A minibinder against dynein axonemal light chain 1

The target is dynein axonemal light chain 1 from Metazoa, possibly represented by a single domain, and the binder is a miniprotein of 76 residues. All structures and binding outcomes described here come from computation, not measurement.

Target sequence: MDAALNQLVSCEKLSLSTNTIERITNLNGLKSLKILSLGRNNIKNLSGLDAVSDTLEQLWISYNLIEKLKGIQVLKKLMVLYMTNNLVKDWAEFQKLSDLPSLVELNFVGNPLEEKHSSDGDWKDHALKRLPNLNKLDGDNIVKDTGDDDDDDA

Starting binder: MKKFIMEVDGKPEIIEVDTNSDTVYIALSPDPDNPDLNIVSLLIGGKIPSYKIPKDTKVVRVFSKKGRFLNDMELN

This is the structural model for those sequences.
């Protein structure tokens, strides 16, 4: 990633999509960044996002090679995470998303973890038990009841 | 100088940048002097040509001179 990115101090939305990026670097100058698109790259890990942790509200990182979510927890303002078609395969990694206090929208379809549990019919139930603050999962609005009654409909 | 096509809501413009790179990053910033405009910046090989666009712009797409898709930003 080009070091000239650090000059974009007033940038609020940045698209780095479709660029064969492997490492997230050179974001320290982006003091106002709210939305970062990294879709369709070759990213395997989330190191480098701490540079924008104070401001980032949306991360679009679908179609990458992410297996591990180490580093995601620094994104304290992150509200929206699109990570469709990555390589996350176990609940221990998924559970790291619970450290995101502001996360309300998640796209996770196409990860091995989701594919396994969707074939078993229990993906949504397991994901929402771990992330009860989600308002939207994989494009589906999540209805929350103030009376704590479950809707028995599938 | 290398030529690119920038489409703003489908309206093409030819952009010349002194670079050998086809790596295009798209950055959006508010125009501090005009609340009806944004500034779109194309980072290409260390160069940052910038353009003012309407705030209601829905999409910016960038292509190589020969029409190969390089990057986009959906805005609304």
């Amino acid at each position: 990633m080009d070091a000239a990115l650090n000059q974009l101090v007033s940038c609020e939305k940045l698209s780095l999509s479709t660029n064969t990026i492997e490492r997230i670097t050179n974001l320290n100058g982006l003091k106002s960044l709210k939305i970062l698109s990294l879709g369709r790259n070759n990213i395997k890990n989330l190191s480098g996002l701490d540079a924008v942790s104070d401001t980032l509200e949306q991360l679009w990182i679908s179609y990458n090679l992410i297996e591990k979510l180490k580093g995601i927890q620094v994104l304290k303002k992150l509200m929206v995470l699109y990570m469709t078609n990555n390589l996350v395969k176990d609940w221990a990694e998924f559970q790291k998303l619970s450290d995101l206090p502001s996360l309300v929208e998640l796209n996770f379809v196409g990860n091995p973890l989701e594919e396994k549990h969707s074939s078993d019919g229990d993906w949504k139930d397991h994901a929402l038990k771990r992330l009860p603050n989600l308002n939207k999962l994989d494009g589906d609005n999540i209805v929350k009841d103030t009376g704590d009654d479950d809707d028995d409909d599938a | 100088m290398k030529k690119f096509i920038m489409e703003v809501d489908g309206k093409p413009e030819i952009i010349e940048v002194d670079t050998n790179s086809d790596t295009v990053y798209i950055a959006l910033s508010p125009d501090p002097d005009n609340p009806d405009l944004n500034i779109v910046s194309l980072l290409i090989g260390g160069k940052i040509p910038s353009y003012k666009i309407p705030k209601d712009t829905k999409v910016v797409r960038v292509f190589s001179k020969k029409g190969r898709f390089l990057n986009d930003m959906e805005l609304n």

The starting design lays its third strand alongside the target strand running from Glu12 to Ser15. Binder Ile26 makes a backbone-to-backbone hydrogen bond with target Ser15, and binder Leu28 does the same with Glu12 and Lys13. Around this pairing, binder Tyr25 rests on target Leu5, Leu16 and Asn19, Ala27 on Leu8 and Cys11, and Pro30 on Glu12. Binder Leu43 and Gly46 meet the target's N-terminal end, while Asn71 to Met73, in the seventh strand, lie against target residues between Lys13 and Ser17.

Each variant is made from the incumbent, the best design up to that point, and compared with it. The starting design is the first incumbent.

The predicted affinity conferred by A27W trails that of the incumbent. Binder Ala27 points its methyl group from the third strand toward target Leu8 and Cys11. With tryptophan there, the binder has no reliably modelled position. An indole ring suits such nonpolar neighbours chemically, but probably needs more room than the paired strands allow.

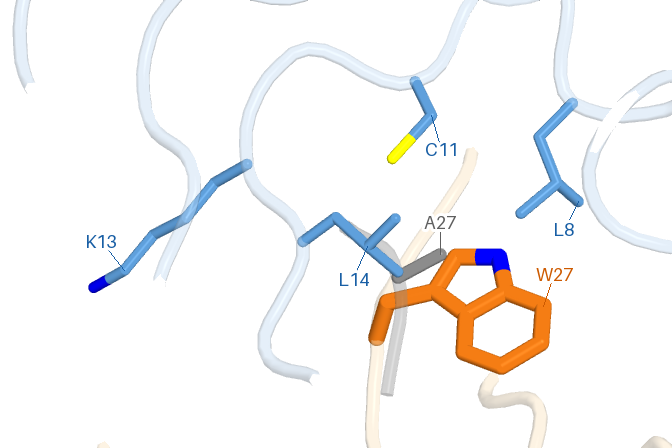
A27W near target Leu8, Cys11, Lys13 and Leu14, with the old side chain in gray, the new one in orange and target residues in blue. These views use one predicted model apiece and draw its polar contacts as dashes; the text counts only contacts that most of the models share.

G46V is predicted to make a poorer binder than the incumbent. Binder Gly46 lies in a loop and hydrogen-bonds through its backbone to target Asp2; the variant's placement is uncertain. Glycine permits backbone angles that valine resists, so the edit may distort the loop or crowd the target.

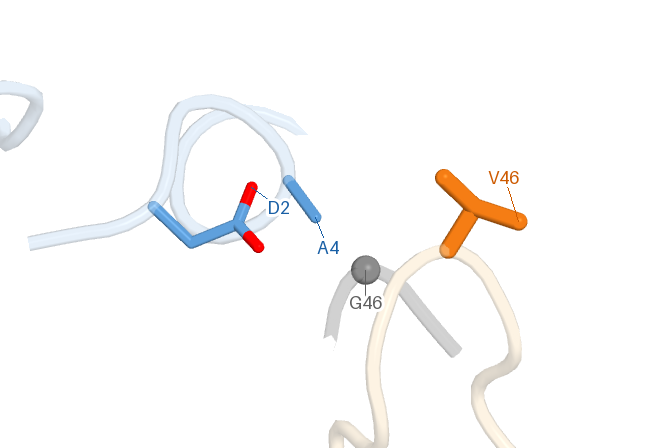
G46V beside target Asp2 and Ala4.

No effect on affinity is expected from L75Y. Binder Leu75, in the C-terminal tail, only grazes target Lys13, and tyrosine does likewise. The ring and hydroxyl find no new partner, and the starting design stays.

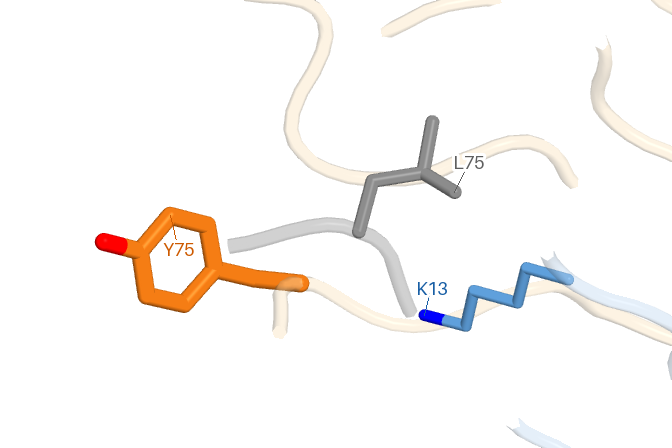
L75Y beside target Lys13.

With Y25I/F69L, the binder is predicted to underperform the incumbent. Binder Tyr25 had spread across target Leu5, Leu16 and Asn19, whereas the loop residue Phe69 only brushed Thr18. No dependable complex emerges once both rings are gone. Tyr25 has more contact to lose, but the two effects cannot be separated.

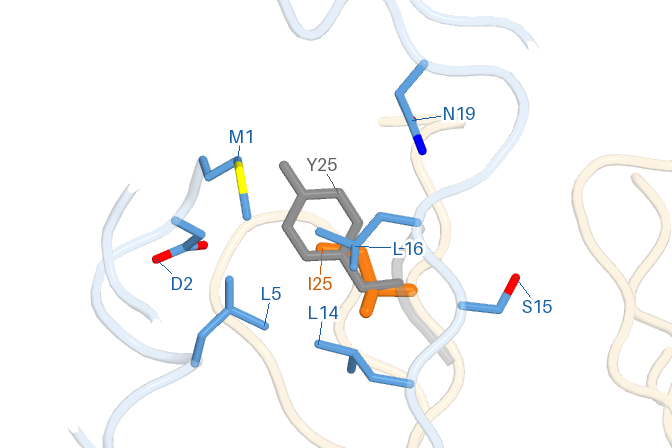
Y25I among target residues including Leu5, Leu16 and Asn19.

The computed affinity with A27I falls below the incumbent's. Isoleucine is hydrophobic and favors strands, yet alanine's fit against target Leu8 and Cys11 gives way to an unresolved arrangement. Even a side chain well short of tryptophan appears too large here.

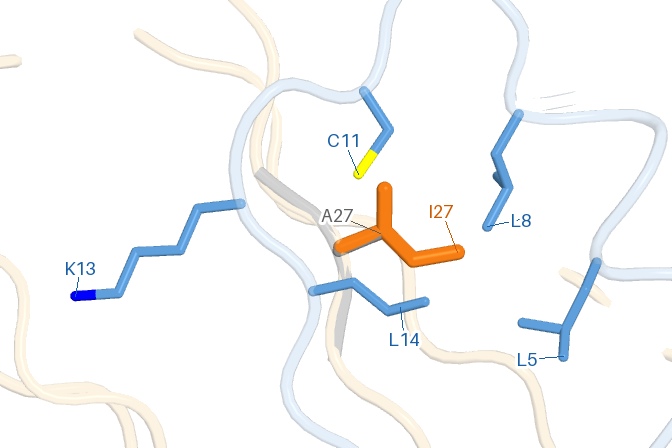
A27I near target Leu8, Cys11 and Leu14, with the variant laid onto the earlier design's pose.

A27K/L43A is expected to be a weaker binder than the incumbent, and its docking is uncertain. Lysine brings length and charge to the spot facing target Leu8 and Cys11. Alanine cuts back the fourth-strand leucine that covered target Asp2, Ala4 and Leu5. Either crowding or lost coverage could be responsible.

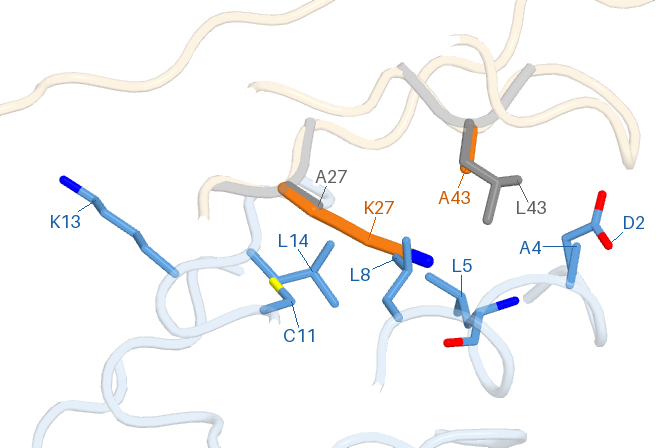
A27K/L43A near target Asp2, Ala4, Leu5, Leu8 and Cys11, with the variant laid onto the earlier design's pose.

The expected effect of Y25L/A27G on affinity is detrimental. Both edits shrink third-strand side chains, removing the ring against target Leu5, Leu16 and Asn19 and the methyl against Leu8 and Cys11. The variant finds no settled orientation. Glycine may also loosen the strand, although neither edit can be blamed individually.

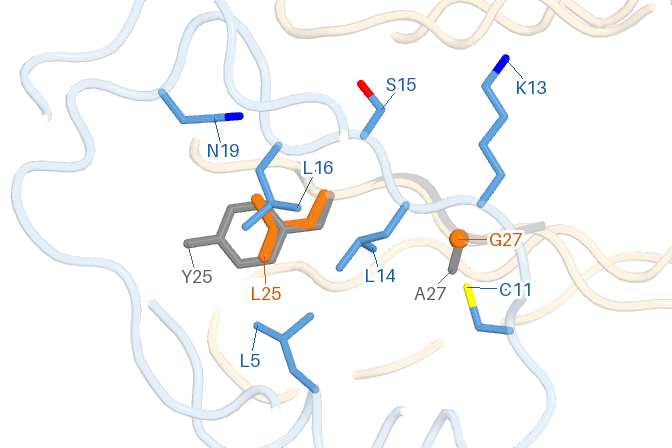
Y25L/A27G near target Leu5, Cys11, Leu16 and Asn19.

A binder carrying A27V is modelled to perform worse than the incumbent. Valine adds just two methyl groups to the alanine facing target Leu8 and Cys11, and still the complex cannot be placed with confidence. Together with tryptophan and isoleucine, this suggests a very tight space.

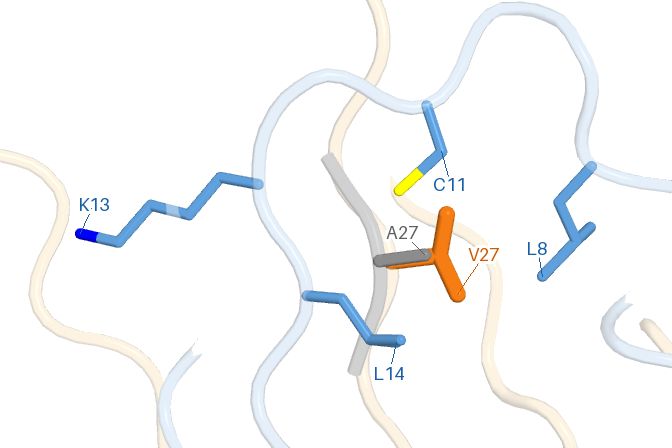
A27V near target Leu8, Cys11, Lys13 and Leu14.

S29N gives a predicted affinity below that of the incumbent. Binder Ser29, late in the third strand, touches target Ser10 and hydrogen-bonds to the backbone of Cys11. The asparagine variant yields no trustworthy interface. Its amide can also form hydrogen bonds, but may reach too far to replace the short hydroxyl.

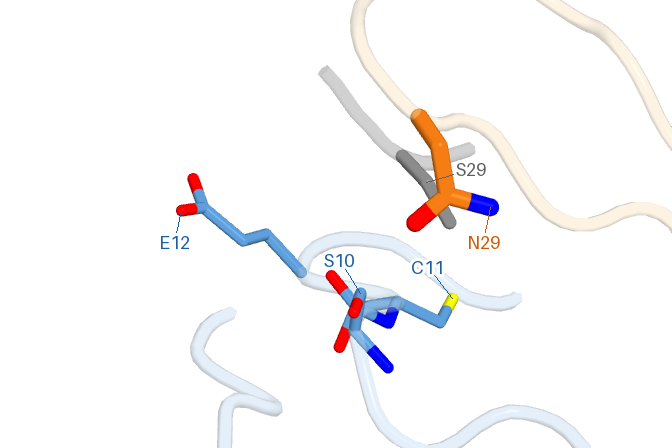
S29N beside target Ser10, Cys11 and Glu12.

I48K is predicted to bind less well than the incumbent. Binder Ile48, a loop residue, sits lightly against target Ala4, Gln7 and Leu8, and with lysine the binding geometry is left in doubt. A charge may be unwelcome beside this largely nonpolar patch, though such faint contacts explain little.

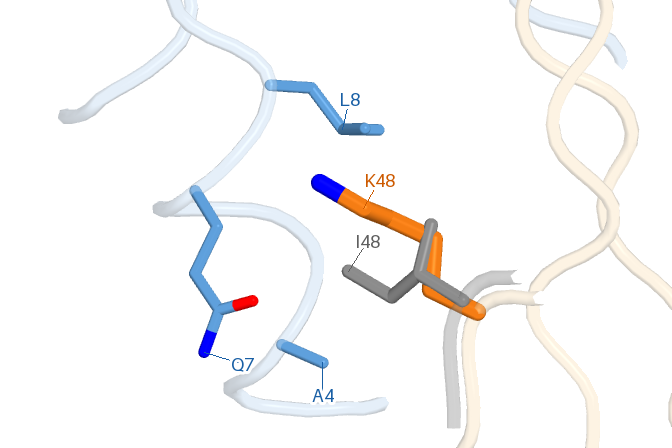
I48K near target Ala4, Gln7 and Leu8.

A27K/L28N is expected to harm affinity. Lysine again replaces the small residue facing target Leu8 and Cys11, while asparagine replaces the leucine that pairs with Glu12 and Lys13 and leans on the latter. No clear binding mode remains. Asparagine is a poor strand former, but the lysine alone might account for the result.

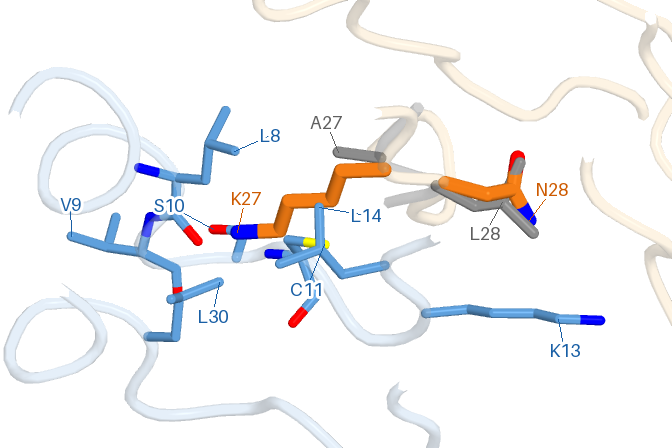
A27K/L28N near target Leu8, Cys11 and Lys13, with the variant laid onto the earlier design's pose.

With I26T, the binder is predicted to perform like the incumbent, which is retained. Threonine keeps the backbone hydrogen bond to target Ser15. Nearby, binder Ile48 settles onto target Ala4, and binder Asn71 trades a bond to the backbone of Ser15 for one to the backbone of Ser17. Both isoleucine and threonine branch at the beta carbon and suit strands, which may explain the tolerance.

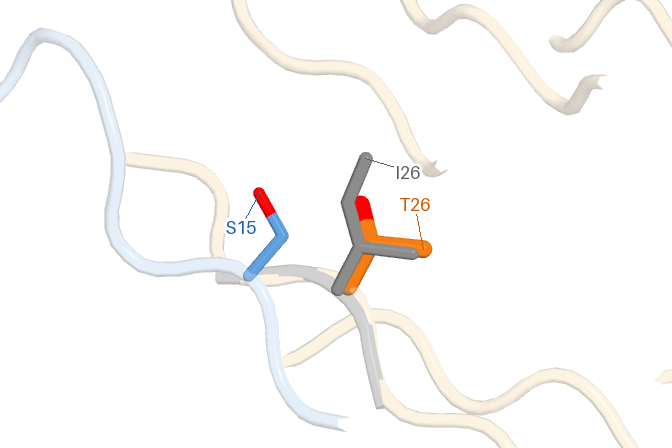
I26T beside target Ser15.

The modelled affinity with I48W trails the incumbent's. A large ring replaces the isoleucine that skimmed target Ala4, Gln7 and Leu8, and the binder's position becomes indeterminate. Since lysine also fares badly, this site may need a compact nonpolar residue, perhaps for the binder's own packing.

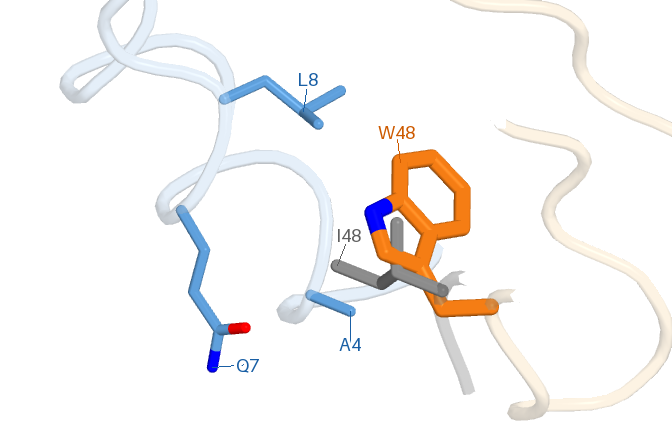
I48W near target Ala4, Gln7 and Leu8.

Y25L/I26D is computed to be a poorer binder than the incumbent, with no convincing docked structure. The ring over target Leu5, Leu16 and Asn19 is lost again, and aspartate, which disfavors strands, takes the position paired with Ser15. Every replacement of binder Tyr25 so far has been unfavorable, but always alongside another edit.

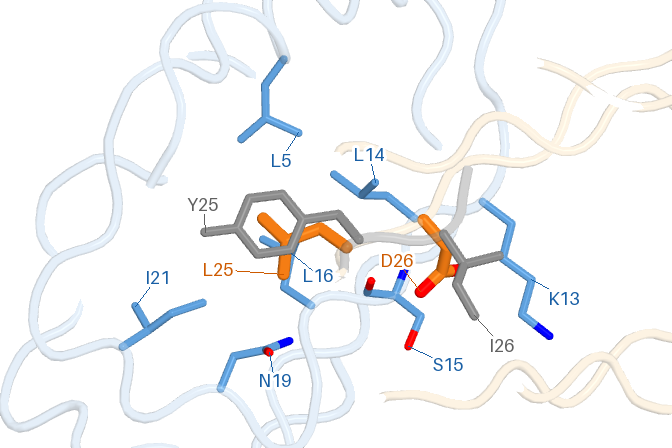
Y25L/I26D near target Leu5, Ser15, Leu16 and Asn19, with the variant laid onto the earlier design's pose.

The predicted effect of I26V/E74D on affinity is strongly beneficial. Valine, also beta-branched, preserves the backbone bond to target Ser15. In the seventh strand, binder Glu74 had grazed target Lys13 and Trp60, and the shorter aspartate grazes only Trp60. The gains lie elsewhere: binder Asn71 hydrogen-bonds to target Ser17, and binder Leu75 now packs against Lys13. The shorter side chains may let the binder's C-terminal segment sit closer, though neither edit can take the credit alone. This variant becomes the incumbent.

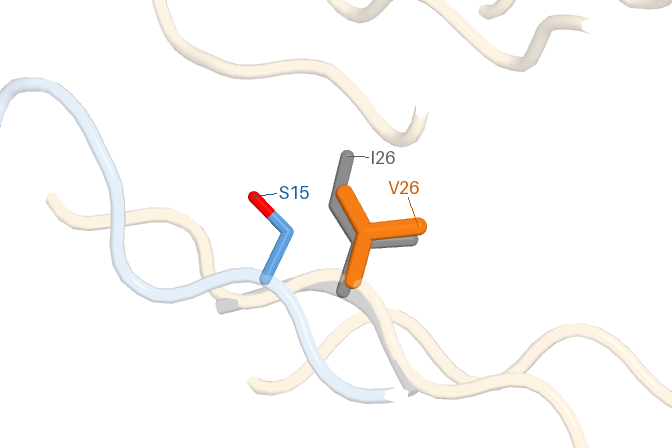
I26V beside target Ser15.

With L75V, the binder is computed to fall far short of the new incumbent. Leucine had lain against target Lys13, which valine scarcely reaches. Binder Asn71 loses its bond to target Ser17, while binder Ala27 gains contact with Leu8. In this setting, leucine's reach to the lysine's hydrocarbon stem seems to help anchor the tail.

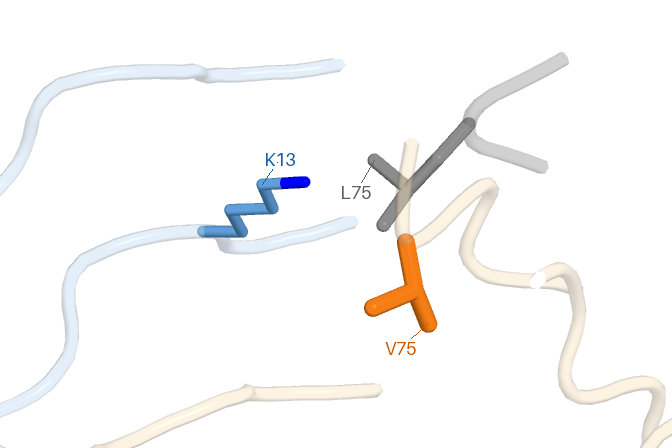
L75V beside target Lys13, with the old binder laid onto the new pose.

The predicted affinity conferred by L28A is far below the incumbent's. Binder Leu28 both pairs with target Glu12 and Lys13 and packs against Lys13. Alanine could in principle make the same backbone bonds, yet no reliable complex is obtained. The hydrophobic side chain therefore seems necessary, perhaps to cover the lysine stem and steady the strand.

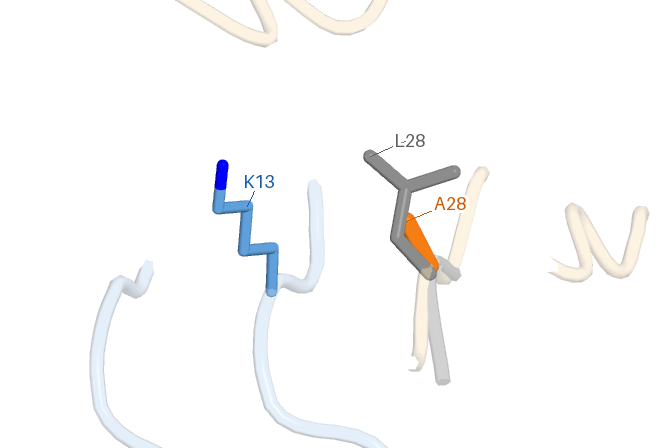
L28A beside target Lys13.

L28I/L75V is expected to be on par with the incumbent. Isoleucine retains both the strand pairing and the packing on target Lys13, and Val75 now reaches Lys13 through a backbone hydrogen bond. Binder Met73 and Asp74 gain contact with target Trp60, and Ala27 with Leu8, while the bonds from binder Val24 to Asn19 and Asn71 to Ser17 disappear. Because L75V alone is predicted to be very costly, isoleucine evidently compensates, possibly by reseating the tail. Neither edit is carried forward.

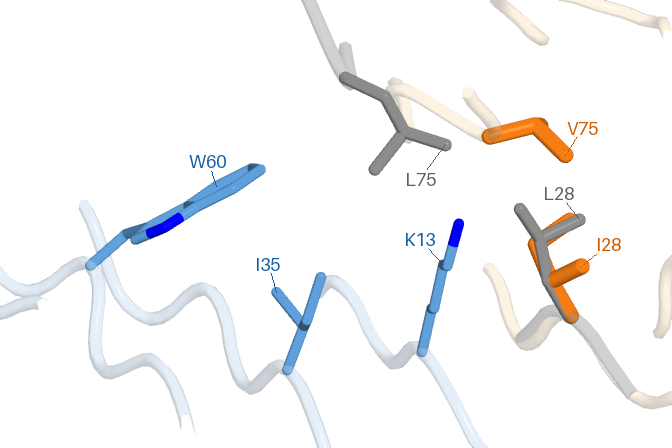
L28I/L75V near target Lys13, Ile35 and Trp60.

E13R is expected to benefit affinity greatly. This is the binder's Glu13, in its second strand, and neither it nor the arginine keeps steady contact with the target. The interface gains packing between binder Met73 and target Trp60. Reversing the charge might adjust the binder's fold or suit a target that is acidic overall, but the contacts do not establish the cause. The edit is kept.

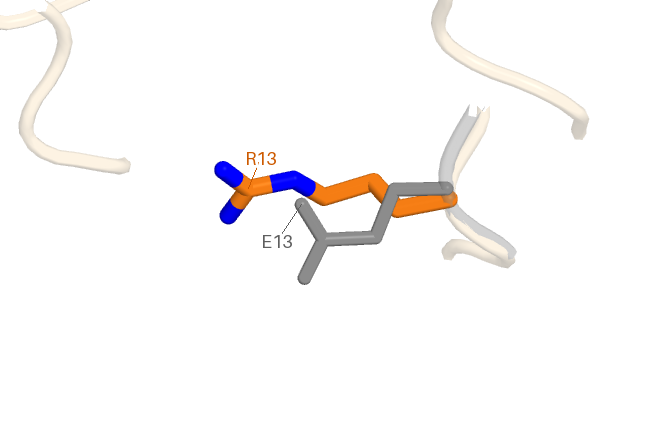
E13R in the binder, with no target residue close enough to be drawn.

The best design overall is E13R/I26V/E74D, with a confidently modelled interface and predicted binding far better than that of the start.

Final binder: MKKFIMEVDGKPRIIEVDTNSDTVYVALSPDPDNPDLNIVSLLIGGKIPSYKIPKDTKVVRVFSKKGRFLNDMDLN

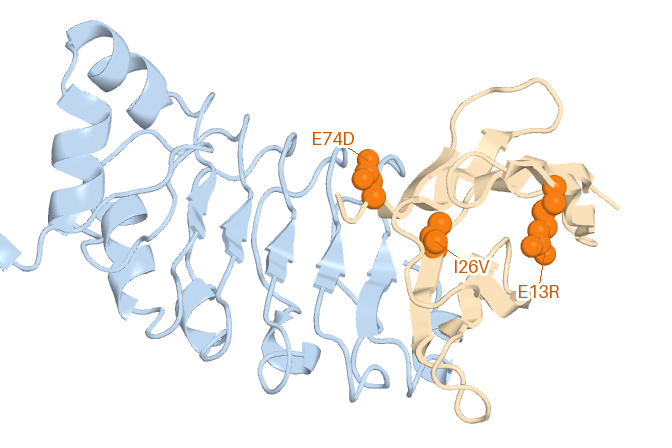
The whole final complex, with the target in pale blue, the binder in pale orange and the side chains that differ from the start as orange spheres.

The predictions favor a binder that pairs a strand with target Glu12 to Ser15 and fits its side chains closely around that pairing. Binder position 26 accepts the beta-branched isoleucine, threonine and valine. Position 27 is best left as alanine, facing target Cys11, since every larger residue tried there is unfavorable. Position 28 calls for a substantial aliphatic side chain against target Lys13, and position 29 prefers serine to asparagine at the backbone of Cys11. Tyr25, over target Leu5, Leu16 and Asn19, and Leu43, over Asp2, Ala4 and Leu5, are worth keeping, although neither was changed alone.

At the edges, the models favor binder Gly46 beside target Asp2 and Ile48 against Gln7 and Leu8. They also favor a closely seated C-terminal segment, with polar Asn71 bonding to target Ser15 and Ser17, nonpolar Met73 reaching Trp60, and Leu75 on Lys13. Val26 with Asp74 is favored as a pair, as is Arg13 away from the interface. The changes to avoid are added bulk at 27, valine at 46, lysine or tryptophan at 48, alanine at 28, and valine at 75 without isoleucine at 28.